# Shaping an antibody against a DUF4180 protein

A helical tyrosine, flanked by an asparagine and an arginine, is the landmark of this site on a DUF4180 domain-containing protein from Alphaproteobacteria. The binder is an antibody Fv, numbered sequentially along each chain. All structures and binding effects here are computed, and none has been tested experimentally.

Target: MTHLETLHDTPVLVFEAEGPKLDEHSVNDVLSEAWSADATWLAIPLERLAPGFLDLKTRMAGEVIQKFTNYRVGVAFVGDVTPWTGASTSLRDFVRESNRGRAVWFVLDRAEFEARLADTCASAT

Starting design: VH: QVQLQQSGPEDVKPGASVKISCKASGYSVSNDFNAWNWVKQSPGKGLEWLAHILLRGPKEYNPSLKSRATLTVDKSSSTVYLELRSLTSEDSSVYYCARKNLEGSTEAMDYWGQGTTVTVSS VL: DIVMTQTPSSLPVSLGDQASISCRSSQSLTDIYGNVYLEWYLQKPGQSPKLLIYKASNRFSGVPDRFSGSGSGTDFTLKISRVEAEDLGIYYCFQGRQLPYTFGAGTKLELK

Predicted structure:
């Protein structure tokens, strides 16, 4: 289940918690859905991530992110990642470095996503 | 198999424009997961990436050609076009089209056209 | 622009030799996600370039296993374990990480 929202003049495809899991095999379906909605950003709750997505040894997150990057589609992973970053220094660094960029964010909640999006749009002006 | 057939050689004067075609054929191309690239080859410079177009994404141009180049796609004929305007002798080169496969894991220019020679002479 | 420096510019060999070609980028081609944006292409005389290696180390379909790619970050190597006549031509490295995408200047593999 997804719905389109316009946030700070940006079309965002917002994913609901129930639905197919995101992994390297399903990412093209997600891209197709974003394109059908004319979305340039995705907001994906952690519940939609396949098992192992937040385990860097699987390479799953890296491969999925590369697909979004190839097509210039922004993605925000929404939810509390501290259960995983508390257990992995490498994942903590991964999240921190992603959040320094403009296209891949790990945010606690919808409000943080919207604030980042607003800042990015203001800087682009 | 994807096959890329480019238009024939062009011999033009400085200041002219050319429009080079690249027709894709062969095995059915699954939807929008390709990027169509143009690459220039000149004797003194080797290979230079010029531009790409994604059917569901941006057109991106090398800054050296942004103001003089236009990419277009005719989906009904599976043809990609590169138009170059205001040609000079420095544009005399072979121009290749290349498909970048983004559907699978390759994500690289796996099929290339045969090249189109453009000669700009006064 | 990311500058791609290939060495050597010309590599004379005898058939059966091992050959090694270096490519160095002015910026890392490995991102924080572990993706590597380095490709190798071969252009044989009179032909279009052809993909050999993608993502630094993966052989494209149909490429013989005598070709191997390695490296990460800014330093990359293409090796040919036993050069055959069909391997002669110009080898180019290519970065697809940052626009504009760029090629190295090429390495000509040729007979002594």
């Amino acid at each position: 289940m997804t719905h389109l929202e316009t946030l700070h003049d940006t079309p965002v495809l917002v994913f609901e918690a129930e639905g197919p899991k995101l992994d390297e095999h399903s990412v093209n379906d997600v891209l197709s859905e974003a394109w059908s909605a004319d979305a340039t950003w995705l907001a994906i709750p952690l519940e939609r991530l396949a098992p192992g997505f937040l385990d860097l040894k699987t390479r799953m997150a890296g491969e999925v992110i590369q697909k979004f990057t190839n097509y210039r589609v922004g993605v925000a992973f929404v939810g509390d990642v501290t259960p995983w970053t508390g257990a992995s220094t490498s994942l903590r660094d991964f999240v921190r470095e992603s959040n320094r960029g403009r296209a891949v964010w790990f945010v606690l909640d919808r409000a943080e996503f919207e604030a980042r999006l607003a800042d990015t749009c203001a800087s682009a002006t | 198999q994807v096959q890329l057939q480019q238009s024939g050689p062009e011999d033009v004067k400085p200041g002219a424009s050319v429009k080079i075609s690249c027709k894709a054929s062969g095995y059915s191309v699954s939807n929008d997961f390709n990027a169509w690239n143009w690459v220039k080859q000149s004797p003194g410079k080797g290979l230079e990436w010029l531009a790409h177009i994604l059917l569901r994404g941006p057109k991106e141009y090398n800054p050296s050609l942004k103001s003089r180049a236009t990419l277009t796609v005719d989906k009904s004929s599976s043809t990609v076009y590169l138009e170059l305007r205001s040609l000079t002798s420095e544009d005399s080169s072979v121009y290749y089209c290349a498909r970048k496969n983004l559907e699978g894991s390759t994500e690289a220019m796996d099929y290339w056209g045969q090249g189109t020679t453009v000669t700009v002479s006064s | 622009d990311i500058v791609m420096t290939q060495t050597p510019s010309s590599l004379p060999v005898s058939l059966g030799d091992q050959a090694s070609i270096s490519c160095r980028s002015s910026q890392s081609l490995t991102d924080i996600y572990g993706n590597v944006y380095l490709e190798w292409y071969l252009q044989k005389p009179g032909q279009s370039p052809k993909l050999l290696i993608y993502k630094a180390s993966n052989r494209f379909s149909g490429v013989p296993d005598r070709f191997s790619g390695s490296g990460s970050g800014t330093d990359f190597t293409l090796k040919i374990s036993r050069v055959e006549a069909e391997d002669l031509g110009i080898y180019y490295c290519f970065q697809g990480r940052q626009l504009p995408y760029t090629f190295g200047a090429g390495t000509k593999l040729e007979l002594k």

## Light-chain Y33F

Light-chain Tyr33, in CDR-L1, hydrogen-bonds to target Ser98 and, through its backbone, Arg59, while resting against Ile65, Phe94 and Val104. In the Y33F variant, predicted recognition improves over the starting design, making this the current lead.

The pose shifts, and the ring settles among target Leu56, Arg59, Ala61, Gly62, Leu91 and Phe94. This largely nonpolar patch probably suits a ring without a hydroxyl.

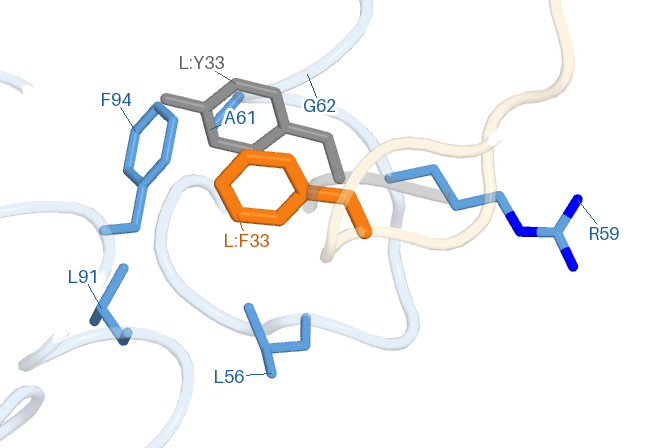
Light-chain Y33F near target Leu56, Leu91 and Phe94, with the old side chain gray (overlaid on the new pose), the new one orange and the target blue. These views use one predicted model apiece and draw its polar contacts as dashes; a bond that most other predictions lack is treated as absent in the text.

## Heavy-chain E60H and light-chain G96N

Heavy-chain Glu60, in CDR-H2, forms a salt bridge with target Arg72, while light-chain Gly96, in CDR-L3, grazes target Gln66 and Asn70. The binder with E60H/G96N should bind far less avidly than the current lead.

The histidine meets target Tyr71 and Arg72 without a salt bridge, and the asparagine adds no firm contact. Either change could be responsible.

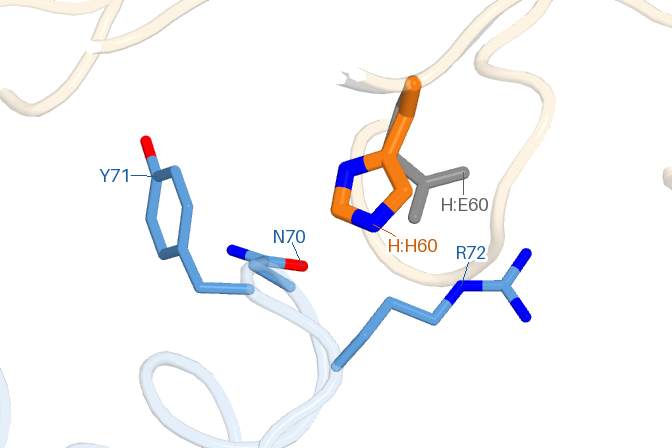
Heavy-chain E60H beside target Asn70, Tyr71 and Arg72.

## Light-chain Y101G

Light-chain Tyr101 hydrogen-bonds to target Asn70. Modeling Y101G suggests that it impairs binding. Glycine makes no lasting contact, so the missing bond is a likely cause.

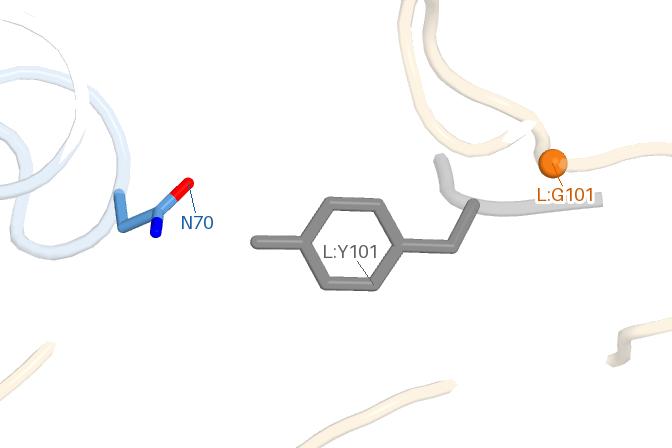
Light-chain Y101G near target Asn70.

## Light-chain R97F

The backbone of light-chain Arg97 hydrogen-bonds to target Gln66. With R97F, predicted recognition roughly equals that of the current lead, which stays in place. Phenylalanine keeps the bond and leans on Gln66, apparently to little effect.

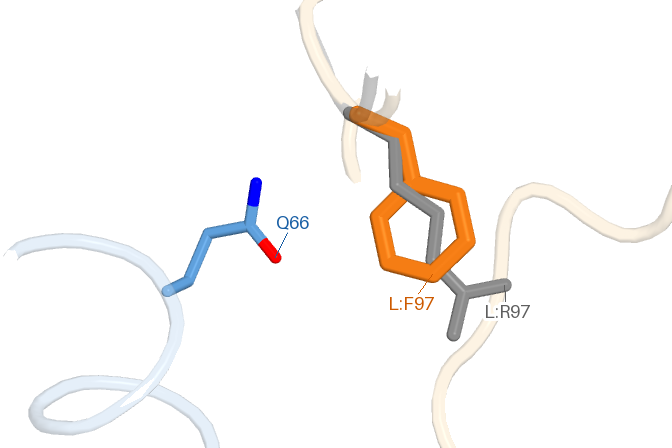
Light-chain R97F beside target Gln66.

## Heavy-chain D32E and light-chain N35T

Heavy-chain Asp32 only brushes target Trp35. Light-chain Asn35 lies against target Arg59 and hydrogen-bonds to its backbone. The D32E/N35T candidate is expected to bind much less avidly than the current lead.

No reliable pose emerges. Threonine may be too short to keep the bond, but the two changes cannot be separated.

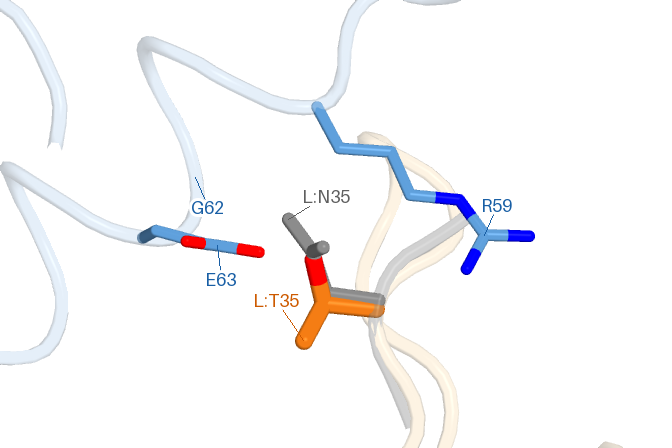
Light-chain N35T with target Arg59, Gly62 and Glu63.

## Heavy-chain L102V

Heavy-chain Leu102, in CDR-H3, rests on target Tyr71 while its backbone hydrogen-bonds to Asn28 and Lys67. L102V appears to impair modeled binding severely.

The complex is too uncertain to read for contacts. Shorter and branched nearer the backbone, valine might miss the tyrosine or distort the loop.

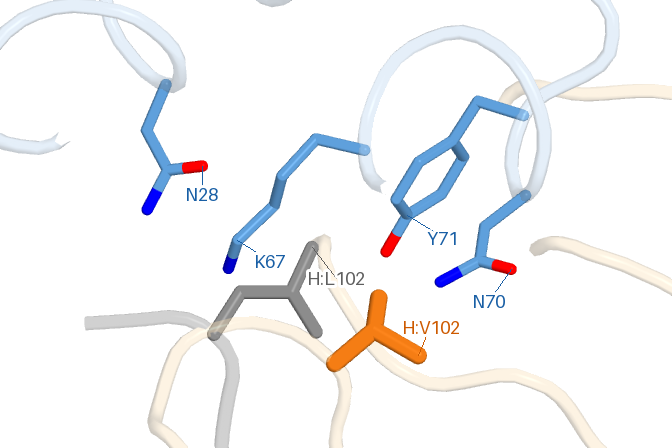
Heavy-chain L102V with target Asn28, Lys67, Asn70 and Tyr71.

## Light-chain I32W/R97F

Light-chain Ile32 touches target Leu56 and Phe94, and light-chain Arg97 has its backbone bond to target Gln66. In the I32W/R97F variant, predicted recognition improves, and both changes enter the current lead.

Tryptophan lies against target Asp93 and Phe94, while the phenylalanine behaves as before. Since R97F alone made little difference, the broad indole ring probably supplies the gain.

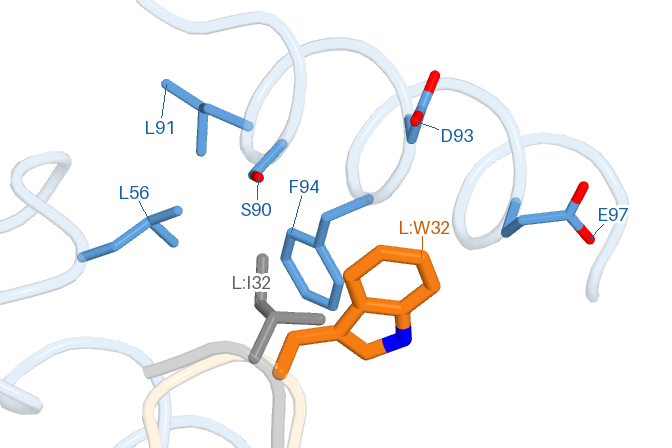
Light-chain I32W near target Leu56, Asp93, Phe94 and Glu97.

## Light-chain G96T

Light-chain Gly96 makes only glancing contact with target Gln66 and Asn70. The binder with G96T should bind about as avidly as the current lead, and the change is not kept.

Threonine gains a backbone hydrogen bond to target Gln66, but heavy-chain Arg56 loses its bond to target Ser32. The two may cancel.

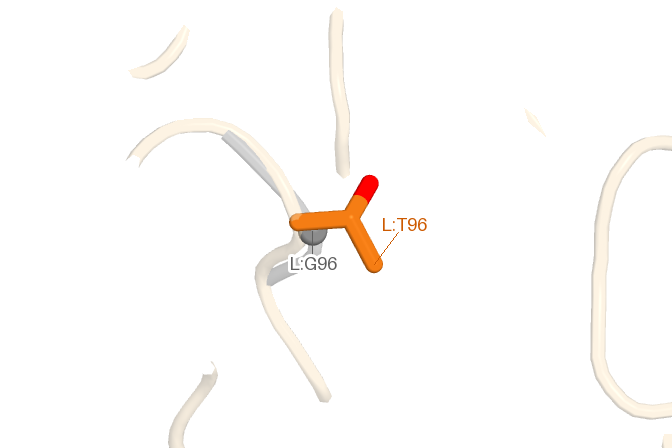
Light-chain G96T, with no target residue close enough to draw.

## Heavy-chain E107A

Heavy-chain Glu107, in CDR-H3, forms a salt bridge with target Lys67. When E107A is modeled, binding appears greatly impaired.

Alanine has no stable partner, and the pose shifts, rearranging contacts around target Trp35 and Tyr71. The charge pair probably helps hold the antibody in register.

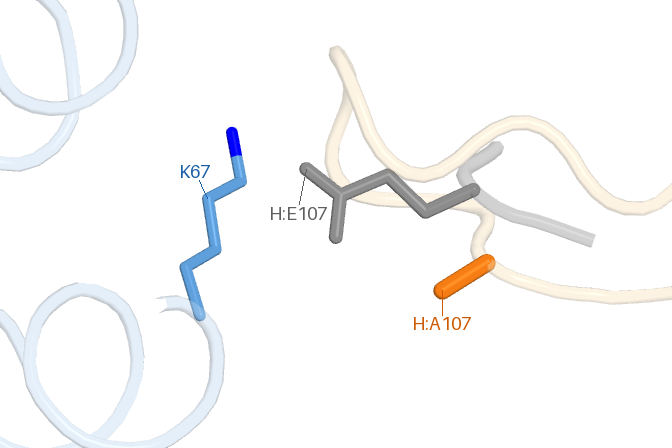
Heavy-chain E107A near target Lys67.

## Heavy-chain G57L and light-chain G96F

Heavy-chain Gly57 skims target Trp35, and light-chain Gly96 skims target Gln66 and Asn70. For G57L/G96F, predicted recognition is much poorer than in the current lead.

Leucine reaches target Tyr71, but neighboring heavy-chain Pro58 loses both that ring and Trp35. The phenylalanine hardly engages the target. Added bulk at either glycine could be disruptive.

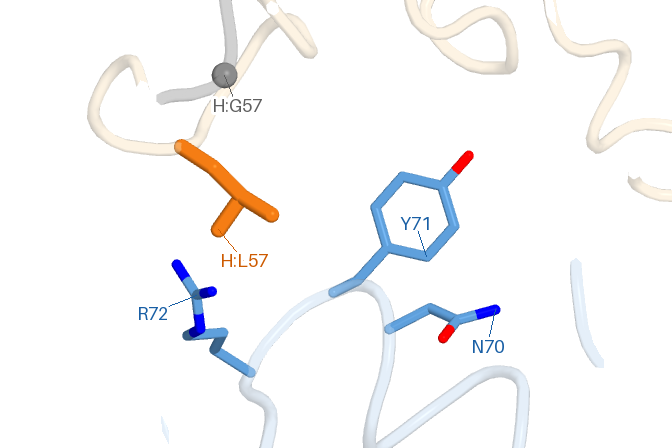
Heavy-chain G57L near target Asn70, Tyr71 and Arg72, with the old binder overlaid on the new pose.

## Light-chain D31T/F33W

Light-chain Asp31 sits at the fringe of target Gly62 and Glu63, while light-chain Phe33 occupies the patch around target Leu56 and Phe94. The D31T/F33W candidate should bind less avidly than the current lead.

Tryptophan keeps the same partners, and threonine just brushes target Gln66. Target Glu63 gains a salt bridge with light-chain Lys55 but also sits near the like-charged heavy-chain Glu107. Light-chain Asn35 stops packing against target Arg59. These mixed effects point to neither change in particular.

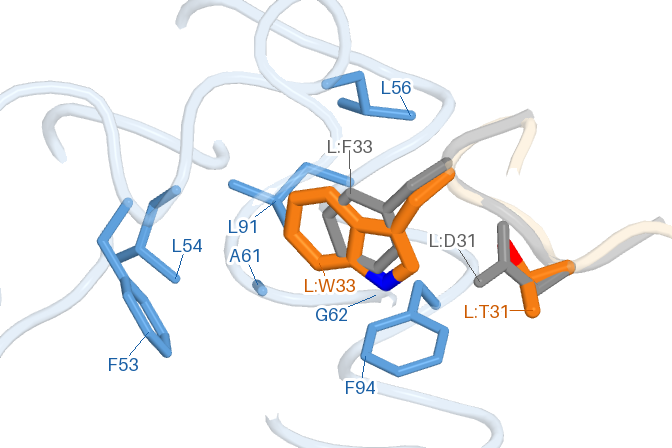
Light-chain D31T/F33W near target Phe53, Leu56, Gly62 and Phe94.

## Heavy-chain H52Y/R56S

In CDR-H2, His52 rests on target Tyr71, and Arg56 hydrogen-bonds to target Ser32 and Ser36. Together, H52Y/R56S appear to enhance modeled binding, and this candidate becomes the current lead.

The new tyrosine keeps the ring contact and adds a hydrogen bond to the backbone of target Asn70. Serine gives up the arginine's bonds and only grazes target Trp35, while light-chain Leu99 gains contact with target Arg72. The added bond is a plausible benefit, though neither change is tried alone.

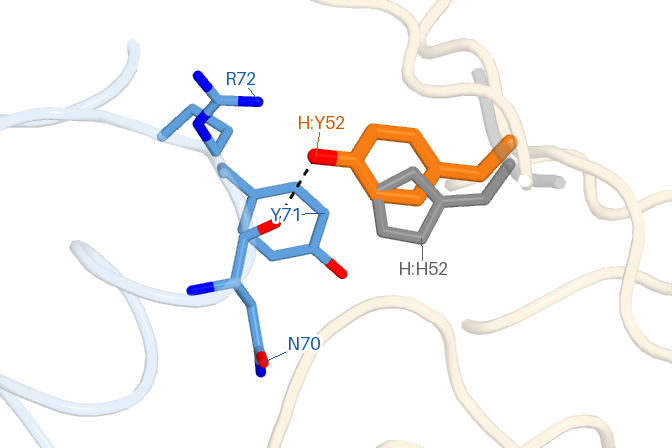
Heavy-chain H52Y beside target Asn70, Tyr71 and Arg72.

## Light-chain Y101L

Light-chain Tyr101 still hydrogen-bonds to target Asn70. In the Y101L variant, predicted recognition falls far below that of the current lead.

Leucine finds no steady contact, and heavy-chain Phe33 loses target Trp35. Like glycine, leucine lacks a polar tip, suggesting that this position needs tyrosine's reach and hydroxyl.

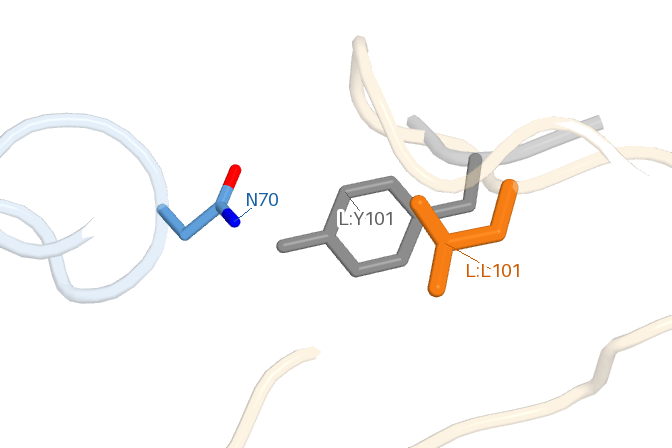
Light-chain Y101L near target Asn70.

## Heavy-chain E60Y

Heavy-chain Glu60 both lies against target Arg72 and pairs with its charge. The binder with E60Y should bind more avidly than the current lead, and it takes over.

Tyrosine packs against the arginine, perhaps through a cation–π interaction. The salt bridge thus looks replaceable, so its loss alone may not explain the E60H/G96N result.

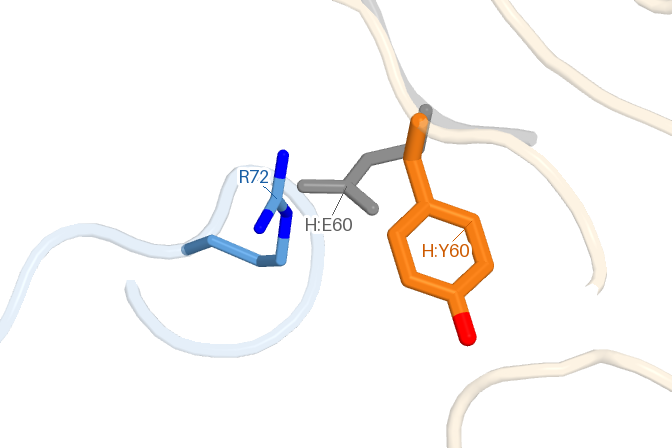
Heavy-chain E60Y beside target Arg72.

## What this target wants

The best design carries light-chain Y33F/I32W/R97F and heavy-chain H52Y/R56S/E60Y. Its interface is confidently modeled, and its predicted binding far exceeds that of the start.

Final design: VH: QVQLQQSGPEDVKPGASVKISCKASGYSVSNDFNAWNWVKQSPGKGLEWLAYILLSGPKYYNPSLKSRATLTVDKSSSTVYLELRSLTSEDSSVYYCARKNLEGSTEAMDYWGQGTTVTVSS VL: DIVMTQTPSSLPVSLGDQASISCRSSQSLTDWFGNVYLEWYLQKPGQSPKLLIYKASNRFSGVPDRFSGSGSGTDFTLKISRVEAEDLGIYYCFQGFQLPYTFGAGTKLELK

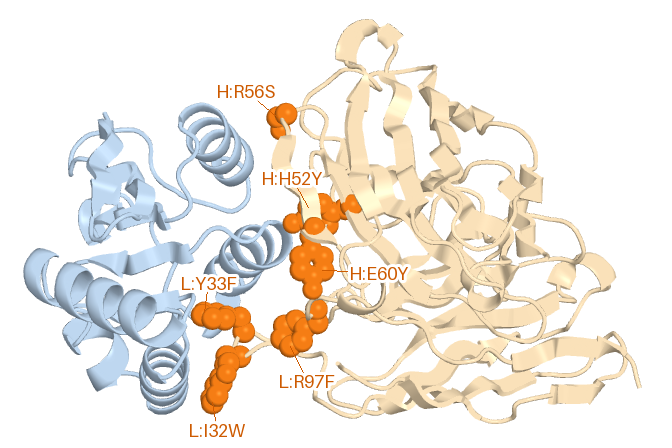
The final complex, with the target pale blue, the binder pale orange and changed side chains as orange spheres.

The predictions favor aromatic rings at both ends of the site. Around target Phe94, that means phenylalanine at light-chain 33 and tryptophan at light-chain 32. Along target Asn70, Tyr71 and Arg72, it means tyrosine at heavy-chain 60 and probably at heavy-chain 52, seen only alongside Ser56.

Between them, the models favor keeping heavy-chain Glu107 for its charge pair with target Lys67, heavy-chain Leu102 for its fit on target Tyr71, and light-chain Tyr101 for its hydrogen bond to target Asn70. Light-chain 97 accepts arginine or phenylalanine, and light-chain 96 glycine or threonine.

The predictions argue most clearly against trimming those three central side chains. More tentatively, because the evidence comes from paired changes, they discourage replacing light-chain Asn35, enlarging light-chain Phe33, or putting bulky residues at heavy-chain 57 and light-chain 96.